# Reshaping a nanobody against a PadR family regulator

The binder, a nanobody, covers a mostly helical surface of a PadR family transcriptional regulator from Streptomyces, where leucines and alanines lie among charged residues. Every structure here is computed, and each mutation's effect is inferred from a modelled interface rather than measured.

Target sequence: MKTSLSLLRVLAALLEKPDDLAYGYDLMKATGLRSGSLYPILARLTAEGWVTRETEESRPSEGPARRYYRLTAHGAAEARRELASAATGLTFGHRPHLGVSGA

Starting binder: EVQLVESGGGLVQPGGSLRLSCAASGFIFQLFYMAWFRQAPGKEREFVAESGLFSATKYGASVVGRFTMSRDDSKNTVYLQMNSLRAEDTAVYYCAAKLVTSRGGDYDYWGQGTLVTVSS

Computed backbone of the complex, before any changes:
Amino acid sequence: MKTSLSLLRVLAALLEKPDDLAYGYDLMKATGLRSGSLYPILARLTAEGWVTRETEESRPSEGPARRYYRLTAHGAAEARRELASAATGLTFGHRPHLGVSGA
Amino acid sequence: EVQLVESGGGLVQPGGSLRLSCAASGFIFQLFYMAWFRQAPGKEREFVAESGLFSATKYGASVVGRFTMSRDDSKNTVYLQMNSLRAEDTAVYYCAAKLVTSRGGDYDYWGQGTLVTVSS
């Protein structure tokens, strides 16, 4: 899956509460992404088995049934790898130097 | 490369207010938990505040109700509004960041700090 900033933001939002259901509207608010950016990403994650897409049961007095997403175990593992990979290009400026005198 | 640069420190009288800023650059600000820590001379570094991506901000017991942390993703900046300052708030204040994970952990990136002195 091609990595983009928008994808990484969606993955981070899902990983903050990995056991919870996520509604698209809440993900738009959490990530700052508009629907035109968010839903193609969610469709890709669904197609690759990283999330499951579920539909809330409709009631006659409510509008269309809402969709929500759940991170799969596979998706959680892949999302963590993607985020860690994005971070590995960073240089730590404040890590203590571990001297190897006597080695 | 990630850089964290604090500013806004200075001398302020007890009961006063001060606003610190931390400008982040280099990488993906929206993927990081951001935090403020402080260290007074001769003391261990103390947690002040943490802002997750989507969760409520957490505060240390010594500052809750007096300090407010906020973040502005459009400016890659976090702020610390410090009100009702006391002498014991005198410290070097550090901005810190860690990548979002499902687990707590140590902060990986630190700024150089900004000095706040509360003195009459």

Numbering runs sequentially along each chain, without an antibody scheme. Each step mutates the best design so far and is compared with it.

## Step 1: L31I, F54M

In the binder's CDR1, L31 touches target L8 and L83; in CDR2, F54 meets target A13, E16 and A30. What happens to binding if we go with L31I and F54M?

Prediction: It improves, and both mutations stay. The pose shifts, I31 adds target R9 and A12, and M54 reaches target D26 and L27. Binder D73 also forms a salt bridge with target R9. Flexible methionine may follow this surface better than a ring, though neither mutation is isolated.

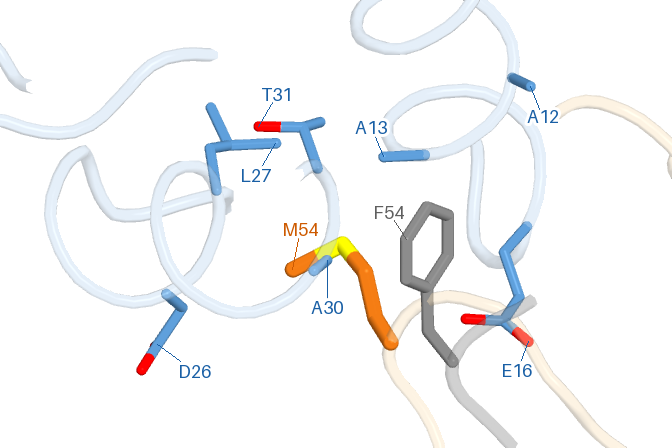
F54M near target A13, D26, L27 and A30, with the old side chain gray, the new one orange and target residues blue. Only one of the repeated predictions is pictured each time, with dashes for its possible hydrogen bonds; the description keeps to bonds found in a majority of the models.

## Step 2: L99W, T101W

In CDR3, L99 rests against target L83 and A87, and T101 against target R80. Is L99W with T101W a gain-of-affinity change?

Prediction: No, it reduces affinity. The binder has no reliable placement, perhaps because two tryptophans are too bulky beside this helix.

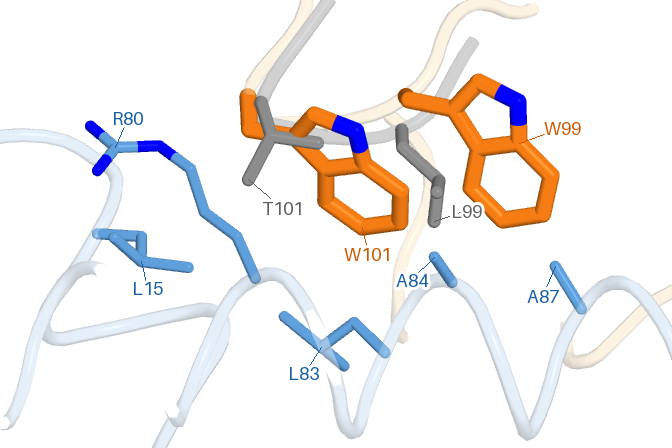
T101W and L99W near target R80, L83 and A87.

## Step 3: I31D, F32Y

I31 contacts target L8, R9, A12 and L83, while F32 grazes target A87. Can you tell me whether the I31D, F32Y variant binds more tightly or more loosely?

Prediction: Far more loosely, with no dependable pose. Putting a charge against a mostly hydrophobic patch is the likelier cause.

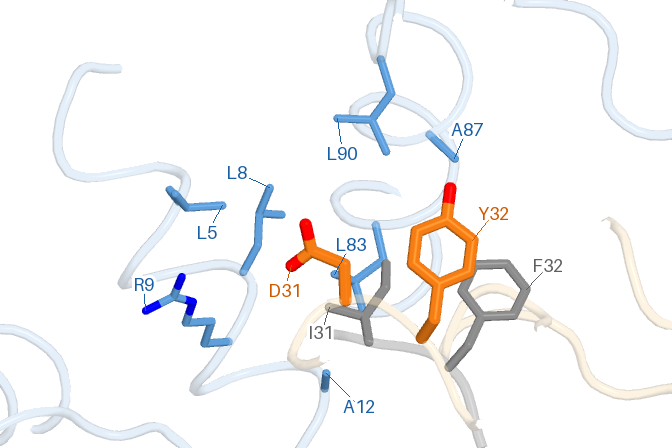
I31D and F32Y near target L8, A12, L83 and A87.

## Step 4: Y33K, L53Y, T101N

Y33 and the backbone of L53 hydrogen-bond to target E16. L53 also touches target A12, and T101 target R80. Will the target be bound less tightly after Y33K, L53Y and T101N?

Prediction: Yes, much less tightly. The placement is uncertain, so contacts cannot identify a cause, but offering lysine near a glutamate does not rescue this combination.

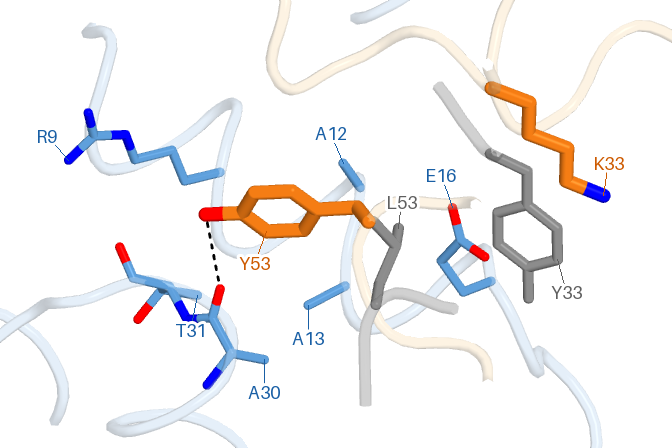
L53Y and Y33K near target A12, A13 and E16.

## Step 5: S55G, V100L

S55 makes a backbone hydrogen bond to target E16, and V100 sits against target A12, L15 and E16. Do S55G and V100L give better affinity?

Prediction: No, far poorer affinity, and no convincing pose. Glycine may loosen CDR2, or leucine may crowd valine's site.

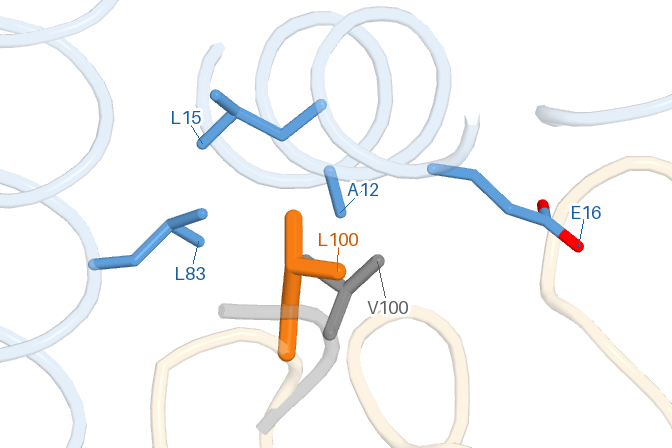
V100L near target A12, L15 and E16.

## Step 6: I31F, L53I, M54F

I31 lies against target L8, R9, A12 and L83, L53 against target A12, and M54 against target A13, D26, L27 and A30. What happens to binding with I31F, L53I and M54F?

Prediction: It gets much weaker, and the binder's position is unresolved. All three residues remain hydrophobic, which suggests that shape matters too.

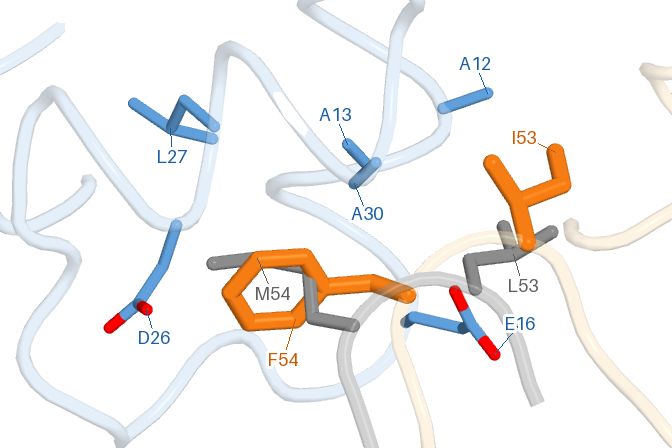
M54F and L53I near target A12, A13, L27 and A30.

## Step 7: Y33H, M54V, S55N, V100L

Y33 and S55 hydrogen-bond to target E16, M54 spans target A13, D26, L27 and A30, and V100 touches target A12, L15 and E16. Are Y33H, M54V, S55N and V100L a gain in affinity?

Prediction: No, affinity falls. N55 adds hydrogen bonding to target K17, but H33 loses its bond and V54 falls short of target D26 and L27. The pose shifts and binder D73 loses its salt bridge. These losses plausibly outweigh the gain.

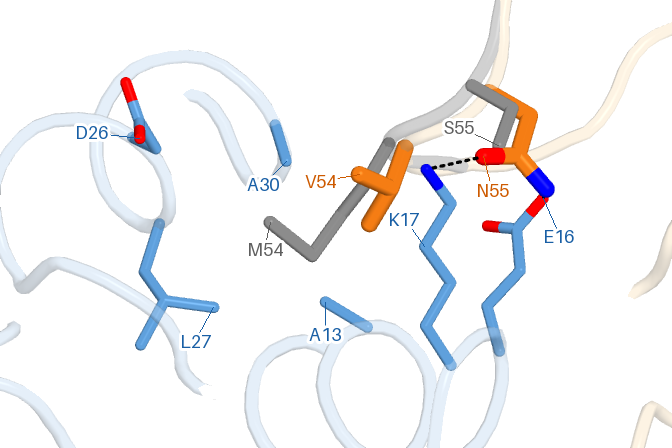
M54V and S55N near target E16, K17, D26 and L27.

## Step 8: F27L, I28Y, I31W, S55A

F27 has no stable contact, I28 touches target A86, I31 occupies the patch around target L8 and L83, and S55's backbone bonds to target E16. Does the F27L, I28Y, I31W, S55A variant bind more tightly or more loosely?

Prediction: Much more loosely, without a trustworthy pose. Large rings may overfill the space beneath CDR1, though four mutations share the result.

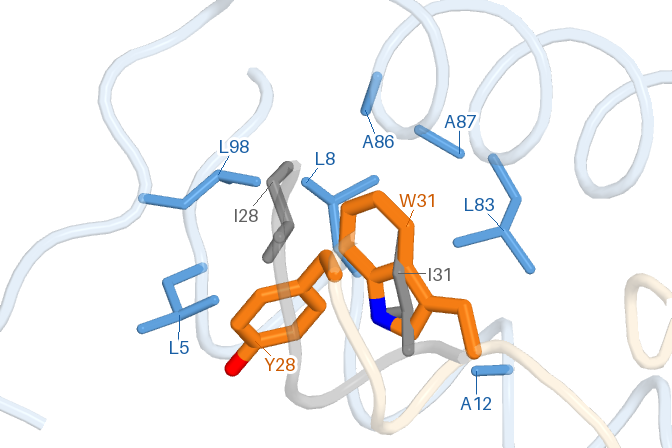
I31W and I28Y near target L8, L83 and A86.

## Step 9: Y33L, R103K

Y33 leans on target E16 and hydrogen-bonds to it; R103 in CDR3 makes no lasting contact. Will the target be bound less tightly after Y33L and R103K?

Prediction: No, more tightly, and both are kept. L33 only brushes target E16, K103 has no regular partner, and binder T101 leaves target R80. The contacts do not explain the gain, but tyrosine's hydrogen bond appears dispensable.

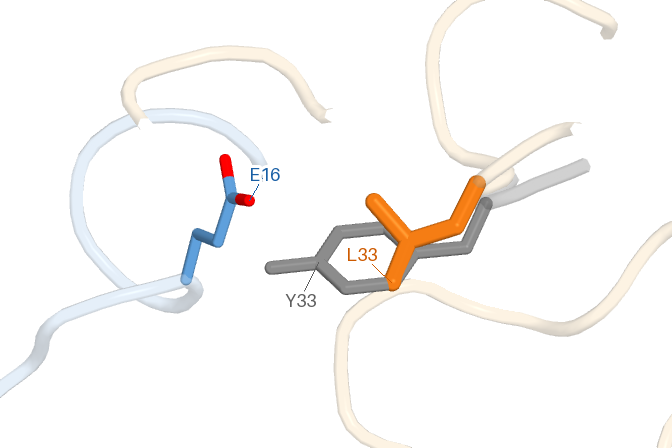
Y33L near target E16.

## Step 10: I31L, L33I, M54Q, S55G

I31 touches target L8, A12 and L83, and M54 target A13, D26, L27 and A30. L33 skims target E16, to which S55 hydrogen-bonds. Do I31L, L33I, M54Q and S55G give better affinity?

Prediction: No, much poorer affinity. L31 loses target A12, while I33 and G55 lose steady contact altogether. Q54 bonds to the backbone of target A13 but gives up D26 and L27. That new bond probably cannot repay so much lost contact.

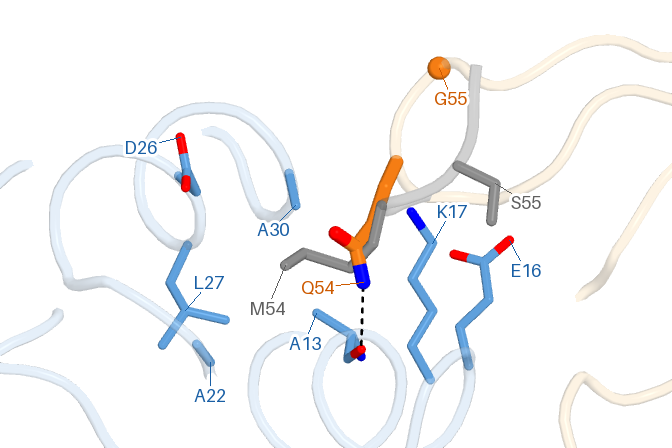
M54Q and S55G near target A13, E16, D26 and L27.

## Step 11: M54F, L99F

M54 covers target A13, D26, L27 and A30, and L99 touches target A87. What happens to binding if we choose M54F and L99F?

Prediction: It gets far weaker. Yet F54 keeps those partners and adds contact with target E16, while F99 adds target L83 and A84. The contacts leave the loss unexplained; the rigid rings may touch more but fit worse.

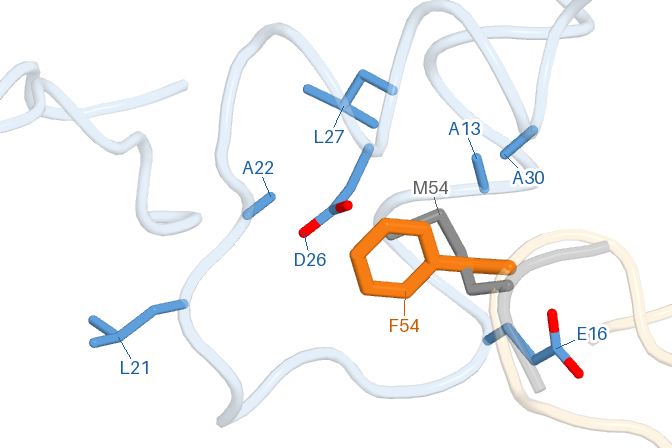
M54F near target A13, E16, L27 and A30.

## Step 12: T57V, K98L, T101I, D106P

T101 touches target L15, while T57, K98 and D106 have no steady contacts. Are T57V, K98L, T101I and D106P a gain in affinity?

Prediction: Yes, affinity improves, and all four carry forward. The pose shifts, I101 extends to target R80, L83 and A84, and binder K103 forms a salt bridge with target E16. Isoleucine plausibly suits this largely nonpolar patch better than threonine, although the other three may help by reshaping the loops.

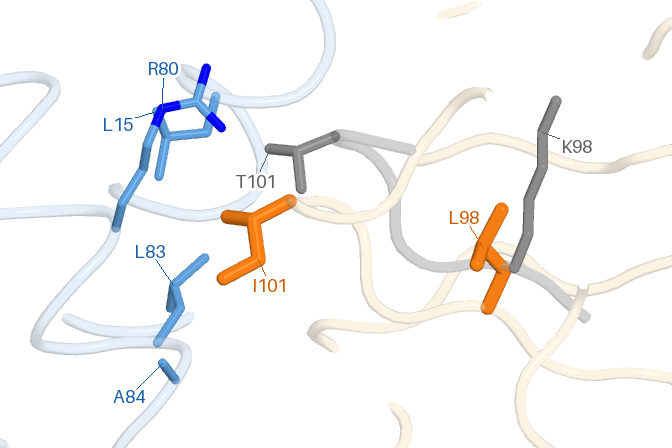
T101I and K98L near target L15, R80, L83 and A84.

## Step 13: S55R, V100L, S102R

S55 hydrogen-bonds to target E16, V100 touches target A12 and E16, and S102 has no steady partner. Would you say the S55R, V100L, S102R variant binds more tightly or more loosely?

Prediction: Far more loosely. R55 lies against target E16 and K17 without serine's bonds, L100 trades target A12 for L15, and binder K103 loses its salt bridge. Larger side chains probably disturb the arrangement around target E16.

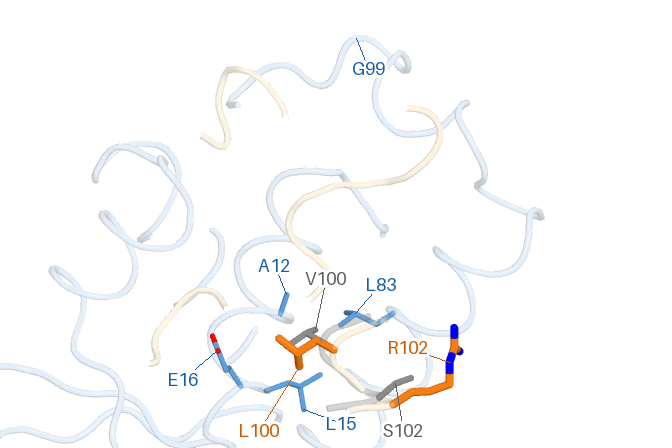
V100L and S102R near target A12, L15 and E16.

## Step 14: S102N, D108S

S102 makes no stable contact, and D108 just grazes target G99. Will the target be bound less tightly after S102N and D108S?

Prediction: No, about equally tightly, and the pair is not adopted at this step. Neither new residue holds the target, which fits peripheral roles, though binder K103 gains contact with target E16.

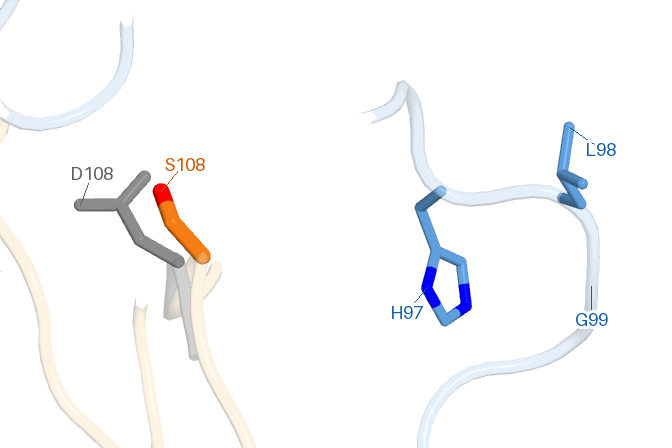
D108S near target H97, L98 and G99.

## Step 15: F32Y, S102N, D108S

F32 and S102 lack steady contacts, and D108 brushes target G99. Do F32Y, S102N and D108S give better affinity?

Prediction: Yes, better affinity, and all three stay. Y32 lightly touches target A87, and binder I101 gains a backbone hydrogen bond to target R80. Only F32Y distinguishes this from step 14, so it earns the credit in this background, perhaps by settling CDR3. This also strengthens the case against I31D in step 3.

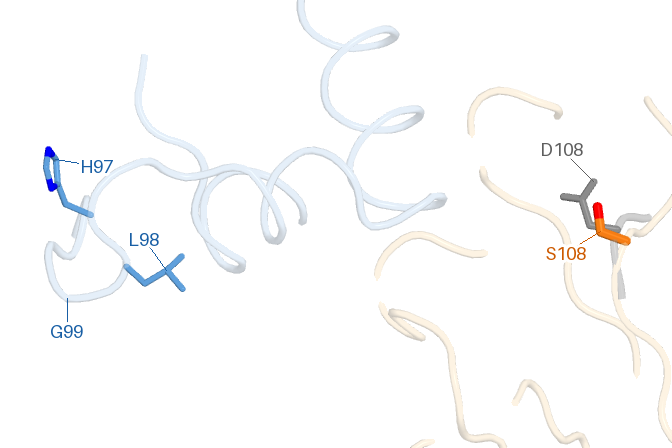
D108S beside target H97, L98 and G99.

## Step 16: G52N, S55E, L99W, I101Y

G52 skims target E16, S55 hydrogen-bonds to it, L99 touches target A87, and I101 meets target L15, R80, L83 and A84. What happens to binding with G52N, S55E, L99W and I101Y?

Prediction: It gets much weaker. E55 forms a salt bridge with target K17 but sits near the like-charged E16. W99 adds target L83, while Y101 touches only target R80 and loses the backbone bond. Repulsion and lost packing probably both contribute.

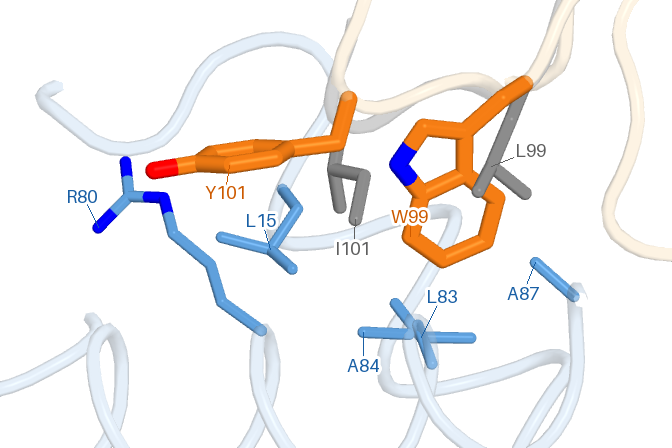
I101Y and L99W near target L15, R80, L83 and A87.

## Step 17: G52N, L53K

G52 is just within reach of target E16, and L53 rests on target A12 and A13. Is G52N with L53K a gain-of-affinity change?

Prediction: No, affinity drops sharply. N52 presses against target E16, and K53 keeps its backbone bond but leaves both alanines for target A30. Uncovering that nonpolar spot is a likely cost, and asparagine may add crowding.

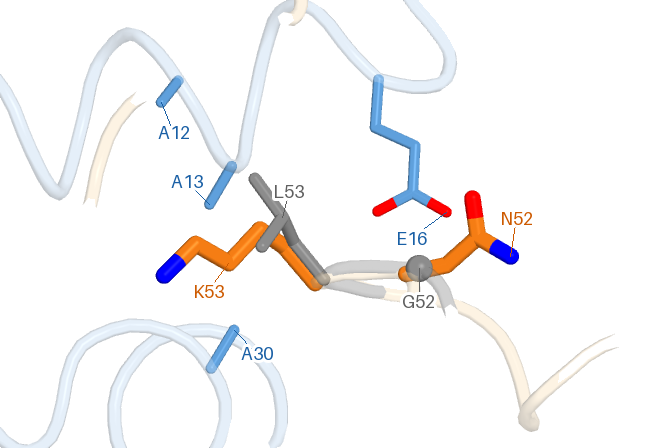
L53K and G52N near target A12, A13, E16 and A30.

## Step 18: Q30E, G52R, I101V

Q30 touches target R9, G52 grazes target E16, and I101 covers target L15, R80, L83 and A84. Does the Q30E, G52R, I101V variant bind more tightly or more loosely?

Prediction: More loosely. E30 adds target L5, but neither new charge forms a salt bridge. V101 loses target L15 and A84, and binder K103 swaps its salt bridge with target E16 for a hydrogen bond to that residue's backbone. Either loss could explain the decline.

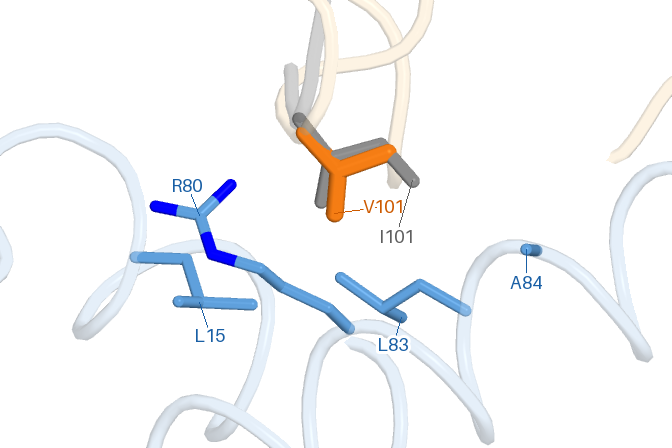
I101V near target L15, R80, L83 and A84.

## What this target asks of a binder

The best design comes from step 15 and includes the mutations of steps 1, 9 and 12. Its interface is modelled confidently, and its predicted binding is far better than the starting binder's.

Final binder: EVQLVESGGGLVQPGGSLRLSCAASGFIFQIYLMAWFRQAPGKEREFVAESGLMSAVKYGASVVGRFTMSRDDSKNTVYLQMNSLRAEDTAVYYCAALLVINKGGPYSYWGQGTLVTVSS

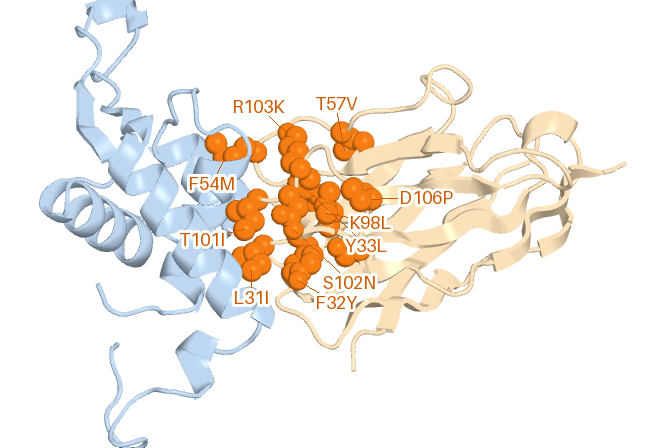
The final complex, with the target pale blue, the binder pale orange and side chains that differ from the start as orange spheres.

The predictions favor medium-sized nonpolar side chains against the target's helices: isoleucine at binder position 31 for target L8, A12 and L83, leucine at 53 for A12 and A13, methionine at 54 for the surface from A13 to A30, and isoleucine at 101 for L15, R80, L83 and A84. Binder I28, L99 and V100 fill out the contact, and Y32 seems to help from its edge.

Target E16 is the modelled polar anchor. The favored arrangement offers it the backbone of binder positions 53 to 55, a serine hydrogen bond at 55 and a lysine salt bridge from 103, with L33 alongside and G52 leaving room.

The predictions disfavor aromatic rings at binder positions 31, 53, 54, 99 and 101, charges at 31, 53 and 55, and leucine at 100. Because these mutations come in groups, each warning is an inference. Throughout, fit appears to matter more than simply adding contacts.